Researcher: The target is a bacterial nucleotidyltransferase domain-containing protein: MSAVSTTQLASRPAEVVREVARLAKEIFGQDVEVLWFGSWPRERARPHSDLDVAISAGRPIPPDKMGLLRDAVGEVPTLYEVDLVDLHAVGDRLKTEILRHGVRL

The starting nanobody, numbered sequentially along its chain, is: DVQLVESGGGLVQPGGSLRLSCAASESISRFNLLAWYRQGPGEQRELVAVILMRGKTHYADSVKGRFTISRDNAKNMVYLLMSNLRPEDTAVYYCNRPNAGPWGQGTQVTVSS

A model of the two together, with the target as the first chain:
């Protein structure tokens, strides 16, 4: 039996970010990378902590395409705030943190 | 692959209206995003309108307030209602899912006096 934590595998935060990744790949293509970062994958989240998701398309995402993703994510049924970040539009320190600690989706 | 067939184009005077239809070969209810694109002569294909699974819509700035996208999941149809048409709207219009291929033949809309 795998060391399956009911909280980790069936957790609502994990379900939400996987759906966000699915939407991002639909909008930007299957070769886009989606990373879950922040407090949740580092096991430091509080119950109301935001879900932080980074998108890597190889170059900065045009604002209209990012707006489409935000609209699509807004239809996901959740009470969590989902913070979407363009990996290629953030500062180097945050980019390094996301790449070091992020969980690929 | 799902097949999407566009229809309803034609010649219309400026200020006129047209309704484009897109018939799908399989159920569209599972698709998160459905879209209309257009391509004018010598131009790249551009996104015109998107409708999301739960009905939220997104429009290019050039068509906001004039175009309405809708979906009828029961009939496997996507529509584009175009009002107050302008010569700049002249293009071949395509229905597809974002980042999907292949493209259909499209339907020609020509807005001319």
């Amino acid at each position: 039996m795998s060391a399956v934590s009911t909280t980790q595998l069936a957790s609502r935060p994990a379900e939400v970010v996987r759906e966000v990744a699915r939407l991002a790949k639909e909008i930007f293509g299957q070769d886009v990378e989606v990373l879950w970062f922040g407090s949740w994958p580092r096991e430091r989240a509080r119950p109301h902590s935001d879900l932080d998701v980074a998108i890597s398309a190889g170059r900065p995402i045009p604002p209209d395409k990012m707006g489409l993703l935000r609209d699509a994510v807004g239809e996901v049924p959740t009470l969590y705030e989902v913070d979407l970040v363009d990996l290629h539009a953030v500062g180097d320190r945050l980019k390094t943190e996301i790449l070091r600690h992020g969980v690929r989706l | 692959d799902v097949q999407l067939v566009e229809s309803g184009g034609g010649l219309v005077q400026p200020g006129g209206s047209l309704r484009l239809s897109c018939a799908a070969s399989e159920s569209i209810s599972r698709f998160n995003l459905l879209a209309w694109y257009r391509q004018g002569p010598g131009e790249q294909r551009e996104l015109v309108a998107v409708i999301l699974m739960r009905g939220k819509t997104h429009y290019a700035d050039s068509v906001k307030g004039r175009f309405t996208i809708s979906r009828d999941n029961a009939k496997n149809m996507v529509y584009l209602l175009m009002s107050n048409l302008r010569p700049e709207d002249t293009a071949v219009y395509y229905c597809n899912r974002p980042n999907a291929g292949p493209w259909g033949q499209g339907t020609q809309v020509t807005v001319s006096s």

Modeller: Every structure and outcome here comes from a computed prediction of the interface, with nothing measured in a lab.

Researcher: What happens with methionine in place of the binder's Val50, in CDR2, and threonine in place of Asn99, in CDR3?

Modeller: Predicted affinity falls sharply. In the parent, the best design so far, Val50 rests against target Leu68, and Asn99 hydrogen-bonds to the backbone of target Glu26 and Ile27. The mutant cannot be placed reliably, and neither replacement can be blamed alone.

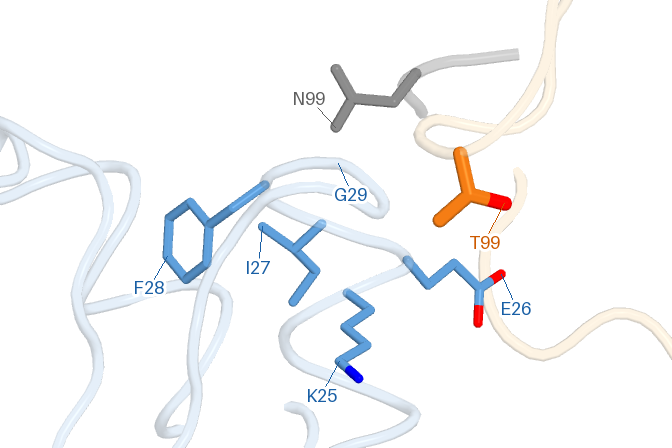
Threonine (orange) in place of Asn99 (gray), overlaid on the parent's pose beside target residues Lys25 to Gly29 (blue). Each close-up shows one of several predicted models, with close polar atoms joined by dashes; some don't hold up in repeat predictions, and the text doesn't count them.

Researcher: And phenylalanine in place of Val50, with asparagine in place of Gly55, both in CDR2?

Modeller: This comes out far behind in the prediction, with no dependable pose. The ring may crowd target Leu68, or the loop may need the flexibility of Gly55, which only grazes target Glu75.

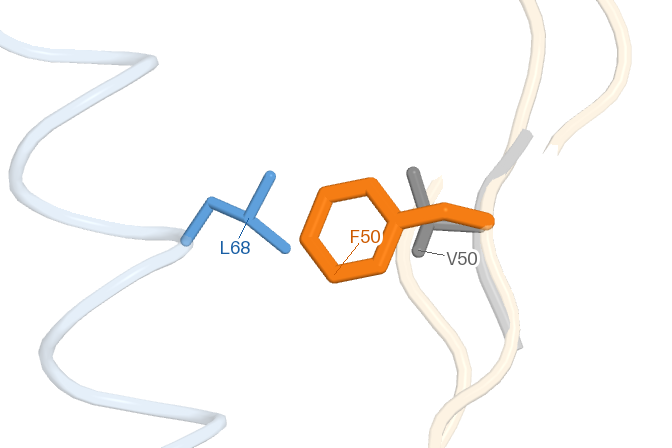
Phenylalanine in place of Val50, overlaid on the parent's pose beside target Leu68.

Researcher: What about phenylalanine in place of Leu52, in CDR2?

Modeller: Predicted binding is reduced. Leucine lies against Asp71, Ala72 and Glu75 on a target helix. The ring keeps these contacts and reaches target Leu68, which binder Leu33 stops touching. More hydrophobic bulk seems a poor match for this acidic patch.

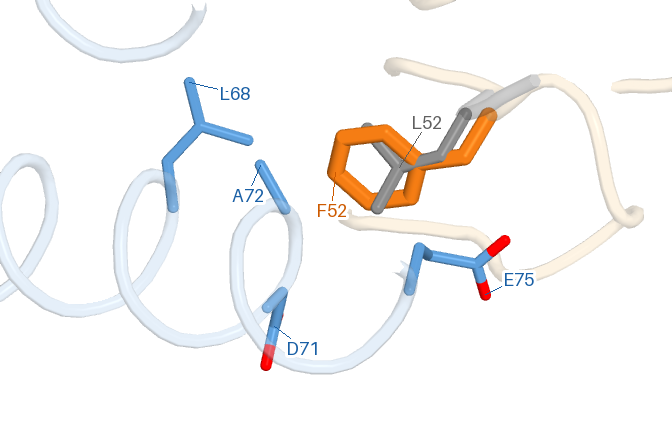
Phenylalanine in place of Leu52, with target Leu68, Asp71, Ala72 and Glu75.

Researcher: And threonine in place of Leu52?

Modeller: Predicted affinity rises sharply, and this mutant becomes the parent. Threonine trades leucine's packing for a hydrogen bond to target Glu75, suggesting that a small hydroxyl-bearing side chain suits the carboxylates better. Elsewhere, binder Pro98 meets target Glu26, and binder Leu33 leaves target Leu68.

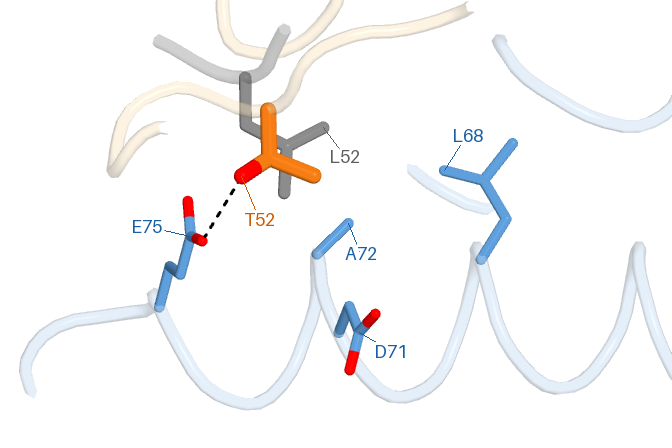
Threonine in place of Leu52, with target Leu68, Asp71, Ala72 and Glu75.

Researcher: How about asparagine in place of Leu33, in CDR1, and arginine in place of Pro98, in CDR3?

Modeller: The modelled interaction gets much weaker, and the pose is uncertain. In the parent, Leu33 sits against target Glu26 and Ile27, and Pro98 against that same glutamate. Losing nonpolar cover for Ile27 could hurt, as could accommodating a long arginine.

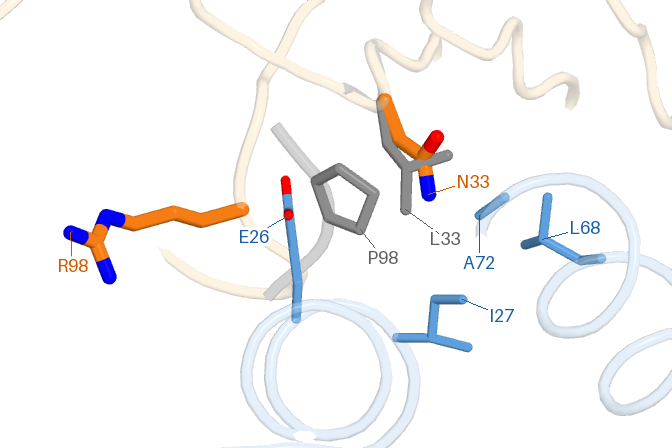
Asparagine and arginine in place of Leu33 and Pro98, overlaid near target Glu26 and Ile27.

Researcher: What of leucine in place of Thr52, with serine in place of Lys56, in CDR2?

Modeller: Predicted binding is greatly reduced. Leucine regains its old packing but lacks threonine's hydrogen bond. Serine hydrogen-bonds to target Glu75, while lysine's salt bridge to target Asp71 disappears. Undoing the threonine gain could explain the fall by itself, so the salt bridge's worth remains unclear.

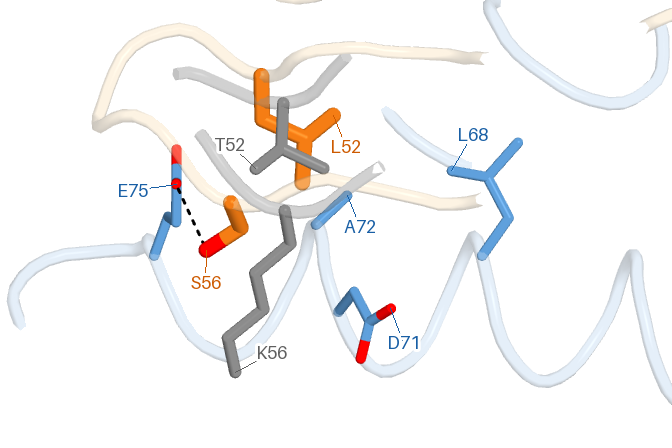
Leucine and serine in place of Thr52 and Lys56, with target Asp71 and Glu75.

Researcher: And lysine in place of Asn32, in CDR1, with proline in place of Arg54, in CDR2?

Modeller: The pair lands far behind in the prediction, without a trustworthy pose. In the parent, Asn32 touches target Leu23, and the backbone of Arg54 hydrogen-bonds to target Glu75. Proline has no amide hydrogen and restricts the backbone, so it may break that bond, though lysine could contribute too.

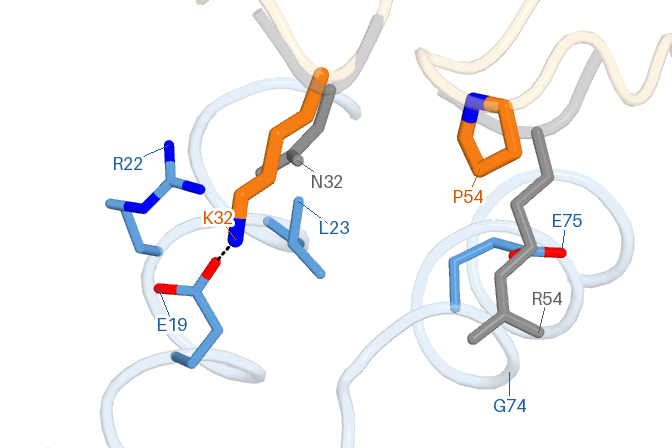
Lysine and proline in place of Asn32 and Arg54, with target Glu19, Leu23 and Glu75.

Researcher: What follows from valine in place of Leu33 and tyrosine in place of Arg54?

Modeller: Predicted affinity falls steeply. Valine may be too short to reach target Glu26 and Ile27 as leucine does, and tyrosine removes a positive charge beside target Glu75. With no reliable placement, both explanations are tentative.

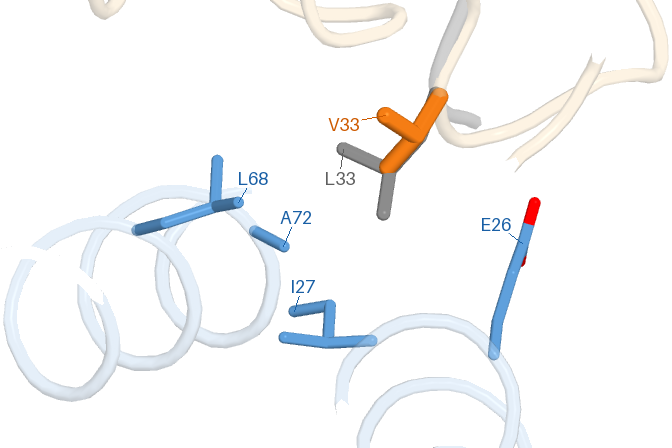
Valine in place of Leu33, overlaid near target Glu26, Ile27, Leu68 and Ala72.

Researcher: And leucine in place of Met53, in CDR2, with methionine in place of Pro98?

Modeller: The modelled interaction gets stronger, and both replacements carry forward. Position 53 keeps its backbone hydrogen bond to target Glu75. Where proline touches target Glu26, methionine reaches target Ile27 and Leu68. A flexible nonpolar chain spanning those hydrophobic residues is a plausible cause, though its effect is not separated from that of Leu53.

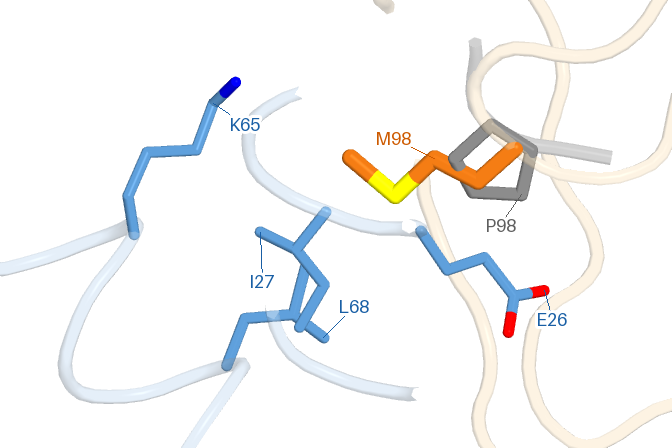
Methionine in place of Pro98, with target Glu26, Ile27, Lys65 and Leu68.

Researcher: What does phenylalanine in place of Arg54 do?

Modeller: Predicted binding is essentially unchanged, so arginine stays. Both residues lean on target Glu75 and hydrogen-bond to it through their own backbone, which suggests that the positive charge is dispensable here.

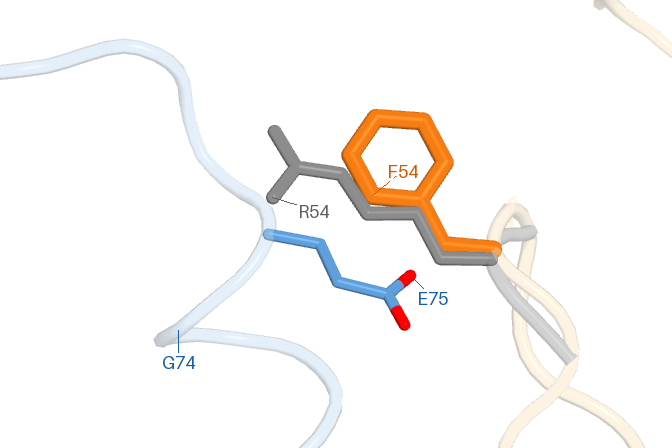
Phenylalanine in place of Arg54, with target Gly74 and Glu75.

Researcher: How about serine in place of Arg30 and arginine in place of Asn32, both in CDR1?

Modeller: This mutant comes out ahead in the prediction and becomes the parent. Arg32 keeps asparagine's contact with target Leu23, reaches target Val76 and forms a salt bridge with target Glu19, despite the like charge of target Arg22 nearby. Binder Leu33 also gains target Leu23. Position 30 makes no lasting contact either way, so Arg32 is the likelier contributor, although it is not tested alone.

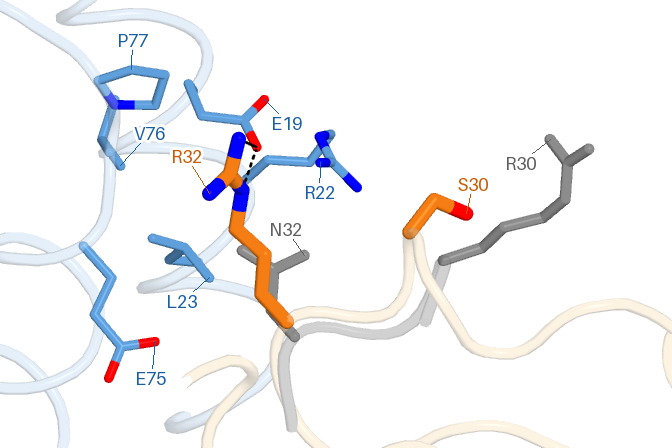
Serine and arginine in place of Arg30 and Asn32, with target Glu19, Arg22, Leu23 and Val76.

Researcher: And arginine in place of Leu33, with serine in place of Gly55?

Modeller: Predicted binding is much reduced, and no convincing pose emerges. Leu33 lies against target Leu23 and Ile27, where burying a charge would probably be costly. Gly55 hardly meets the target, but replacing it may alter the loop.

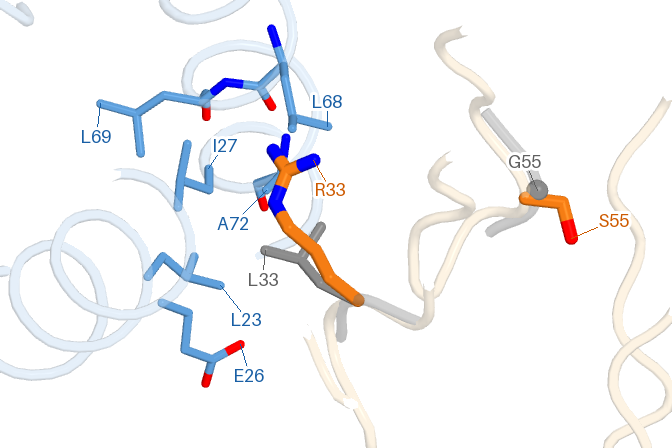
Arginine and serine in place of Leu33 and Gly55, overlaid near target Leu23 and Ile27.

Researcher: What about lysine in place of Arg32 and asparagine in place of Leu53?

Modeller: Predicted affinity falls. Lysine still touches target Leu23 but loses target Val76 and the salt bridge to target Glu19, while position 53 retains its backbone bond. Positive charge alone may not substitute for arginine's reach and broad guanidinium group.

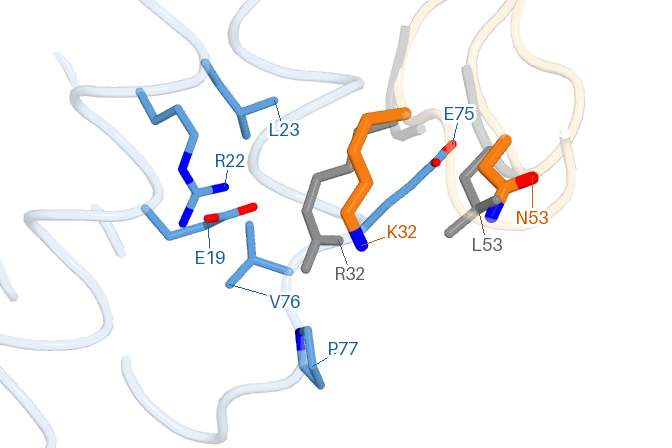
Lysine and asparagine in place of Arg32 and Leu53, with target Glu19, Leu23 and Glu75.

Researcher: And leucine in place of both Arg32 and Met98?

Modeller: The modelled interaction gets far weaker. Leu32 holds only target Leu23, without the salt bridge. Leu98 touches target Glu26 and Ile27 but misses Leu68. Both side chains reach less far than those they replace, and either loss could matter.

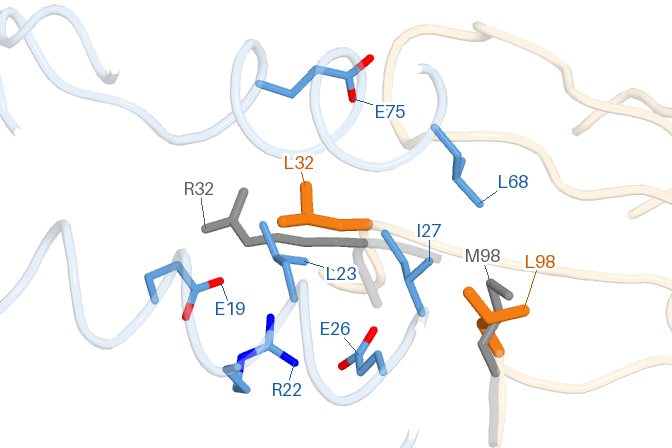
Leucine in place of Arg32 and Met98, with target Glu19, Leu23, Ile27 and Leu68.

Researcher: What happens with phenylalanine in place of Leu33 and isoleucine in place of Thr52?

Modeller: That mutant comes out far behind in the prediction. The ring adds contacts with target Glu26, Leu68 and Ala72, and isoleucine settles against target Leu68 and Asp71. However, binder positions 52 and 53 lose their hydrogen bonds to target Glu75. Extra packing apparently fails to compensate, and the ring itself may shift the fit.

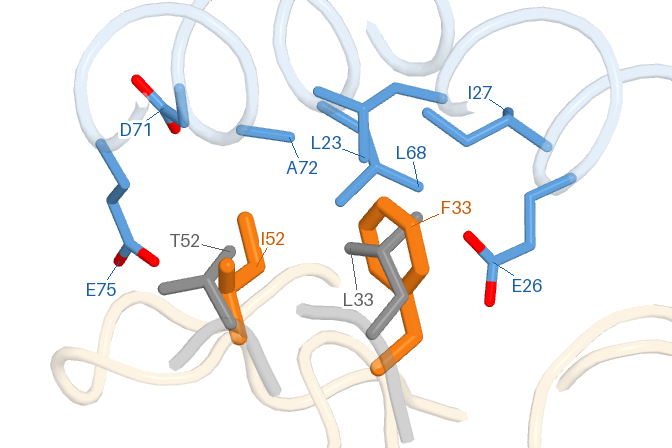
Phenylalanine and isoleucine in place of Leu33 and Thr52, with target Ile27, Leu68 and Glu75.

Researcher: And isoleucine in place of Arg32, with lysine in place of Asn99?

Modeller: Predicted binding is reduced. Isoleucine contacts target Leu23, Ala72, Glu75 and Val76 but cannot form a salt bridge. Lysine only brushes target Glu26, giving up asparagine's bonds to the target backbone, and binder Met98 slips off target Leu68. Any of these losses could contribute.

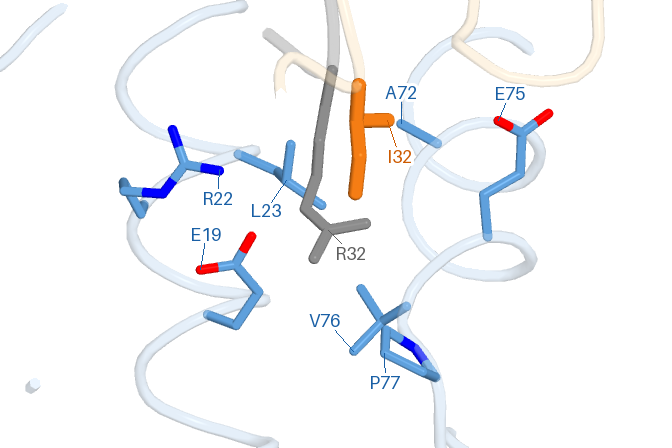
Isoleucine in place of Arg32, with target Glu19, Leu23, Ala72, Glu75 and Val76.

Researcher: What of arginine in place of Leu53 and isoleucine in place of Met98?

Modeller: There is a large fall in predicted affinity. Position 53 keeps its backbone bond, but Ile98 touches target Glu26 instead of Ile27 and Leu68. Binder Arg32 and Leu33 also lose target Val76 and Leu23, respectively. Branched isoleucine may be unable to extend as methionine does, though Arg53 could share the blame.

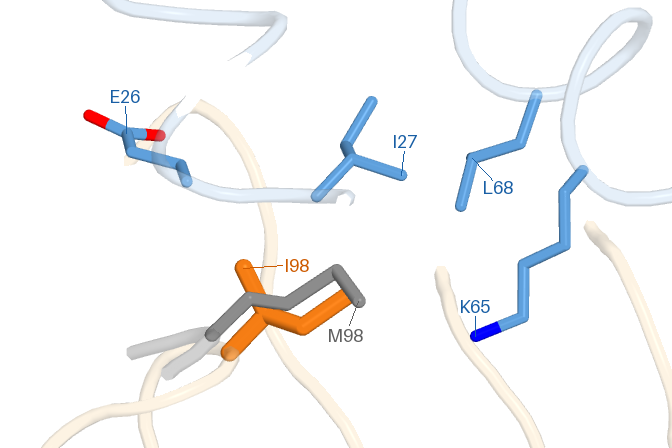
Isoleucine in place of Met98, with target Glu26, Ile27, Lys65 and Leu68.

Researcher: And lysine in place of Arg54?

Modeller: It comes out about level in the prediction, and the parent stays. The packing and backbone hydrogen bond to target Glu75 persist, again suggesting that the main chain matters most here.

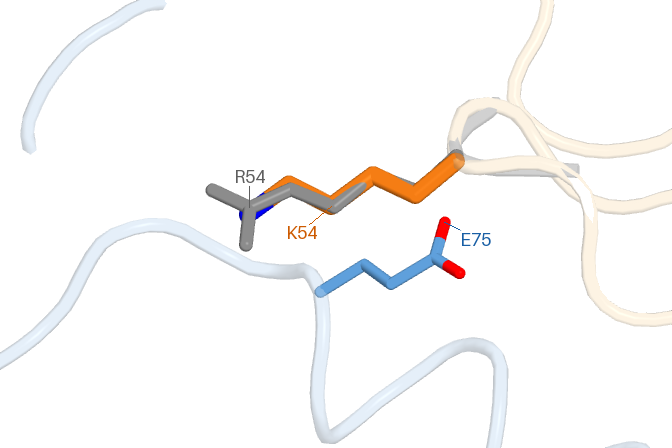
Lysine in place of Arg54, with target Glu75.

Researcher: Which design is best overall?

Modeller: The one carrying Ser30, Arg32, Thr52, Leu53 and Met98, which has a confidently modelled interface and greatly improved predicted binding over the start: DVQLVESGGGLVQPGGSLRLSCAASESISSFRLLAWYRQGPGEQRELVAVITLRGKTHYADSVKGRFTISRDNAKNMVYLLMSNLRPEDTAVYYCNRMNAGPWGQGTQVTVSS

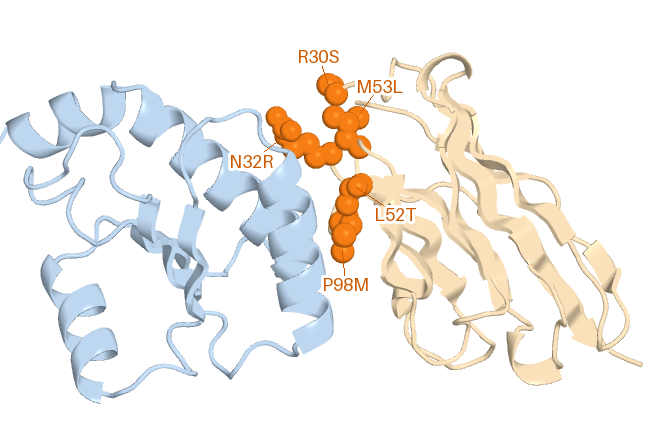
The final complex, with the target pale blue, the binder pale orange and side chains that differ from the start as orange spheres.

Researcher: What does this target want from a binder?

Modeller: The predictions favor polar partners for its acidic residues and well-fitted nonpolar ones for its hydrophobic patch. The clearest case is a small hydrogen-bonding side chain, threonine, at binder position 52, facing target Glu75. The backbone at binder positions 53 and 54 holds the same glutamate, and 54 accepts arginine, lysine or phenylalanine.

Paired replacements give less certain support for arginine at 32, reaching target Glu19, leucine at 33, against target Leu23 and Ile27, and methionine at 98, spanning target Ile27 and Leu68. The favored design also keeps Val50 against target Leu68, Lys56 and His58 bonded to target Asp71, and Asn99 bonded to the target backbone.

The predictions argue against larger hydrophobic residues at binder position 52 and, more tentatively, against bulk at 50, polar or charged residues at 33, proline at 54 and shorter reach at 32 or 98. Added packing is unlikely to help if it costs the hydrogen bonds to target Glu75.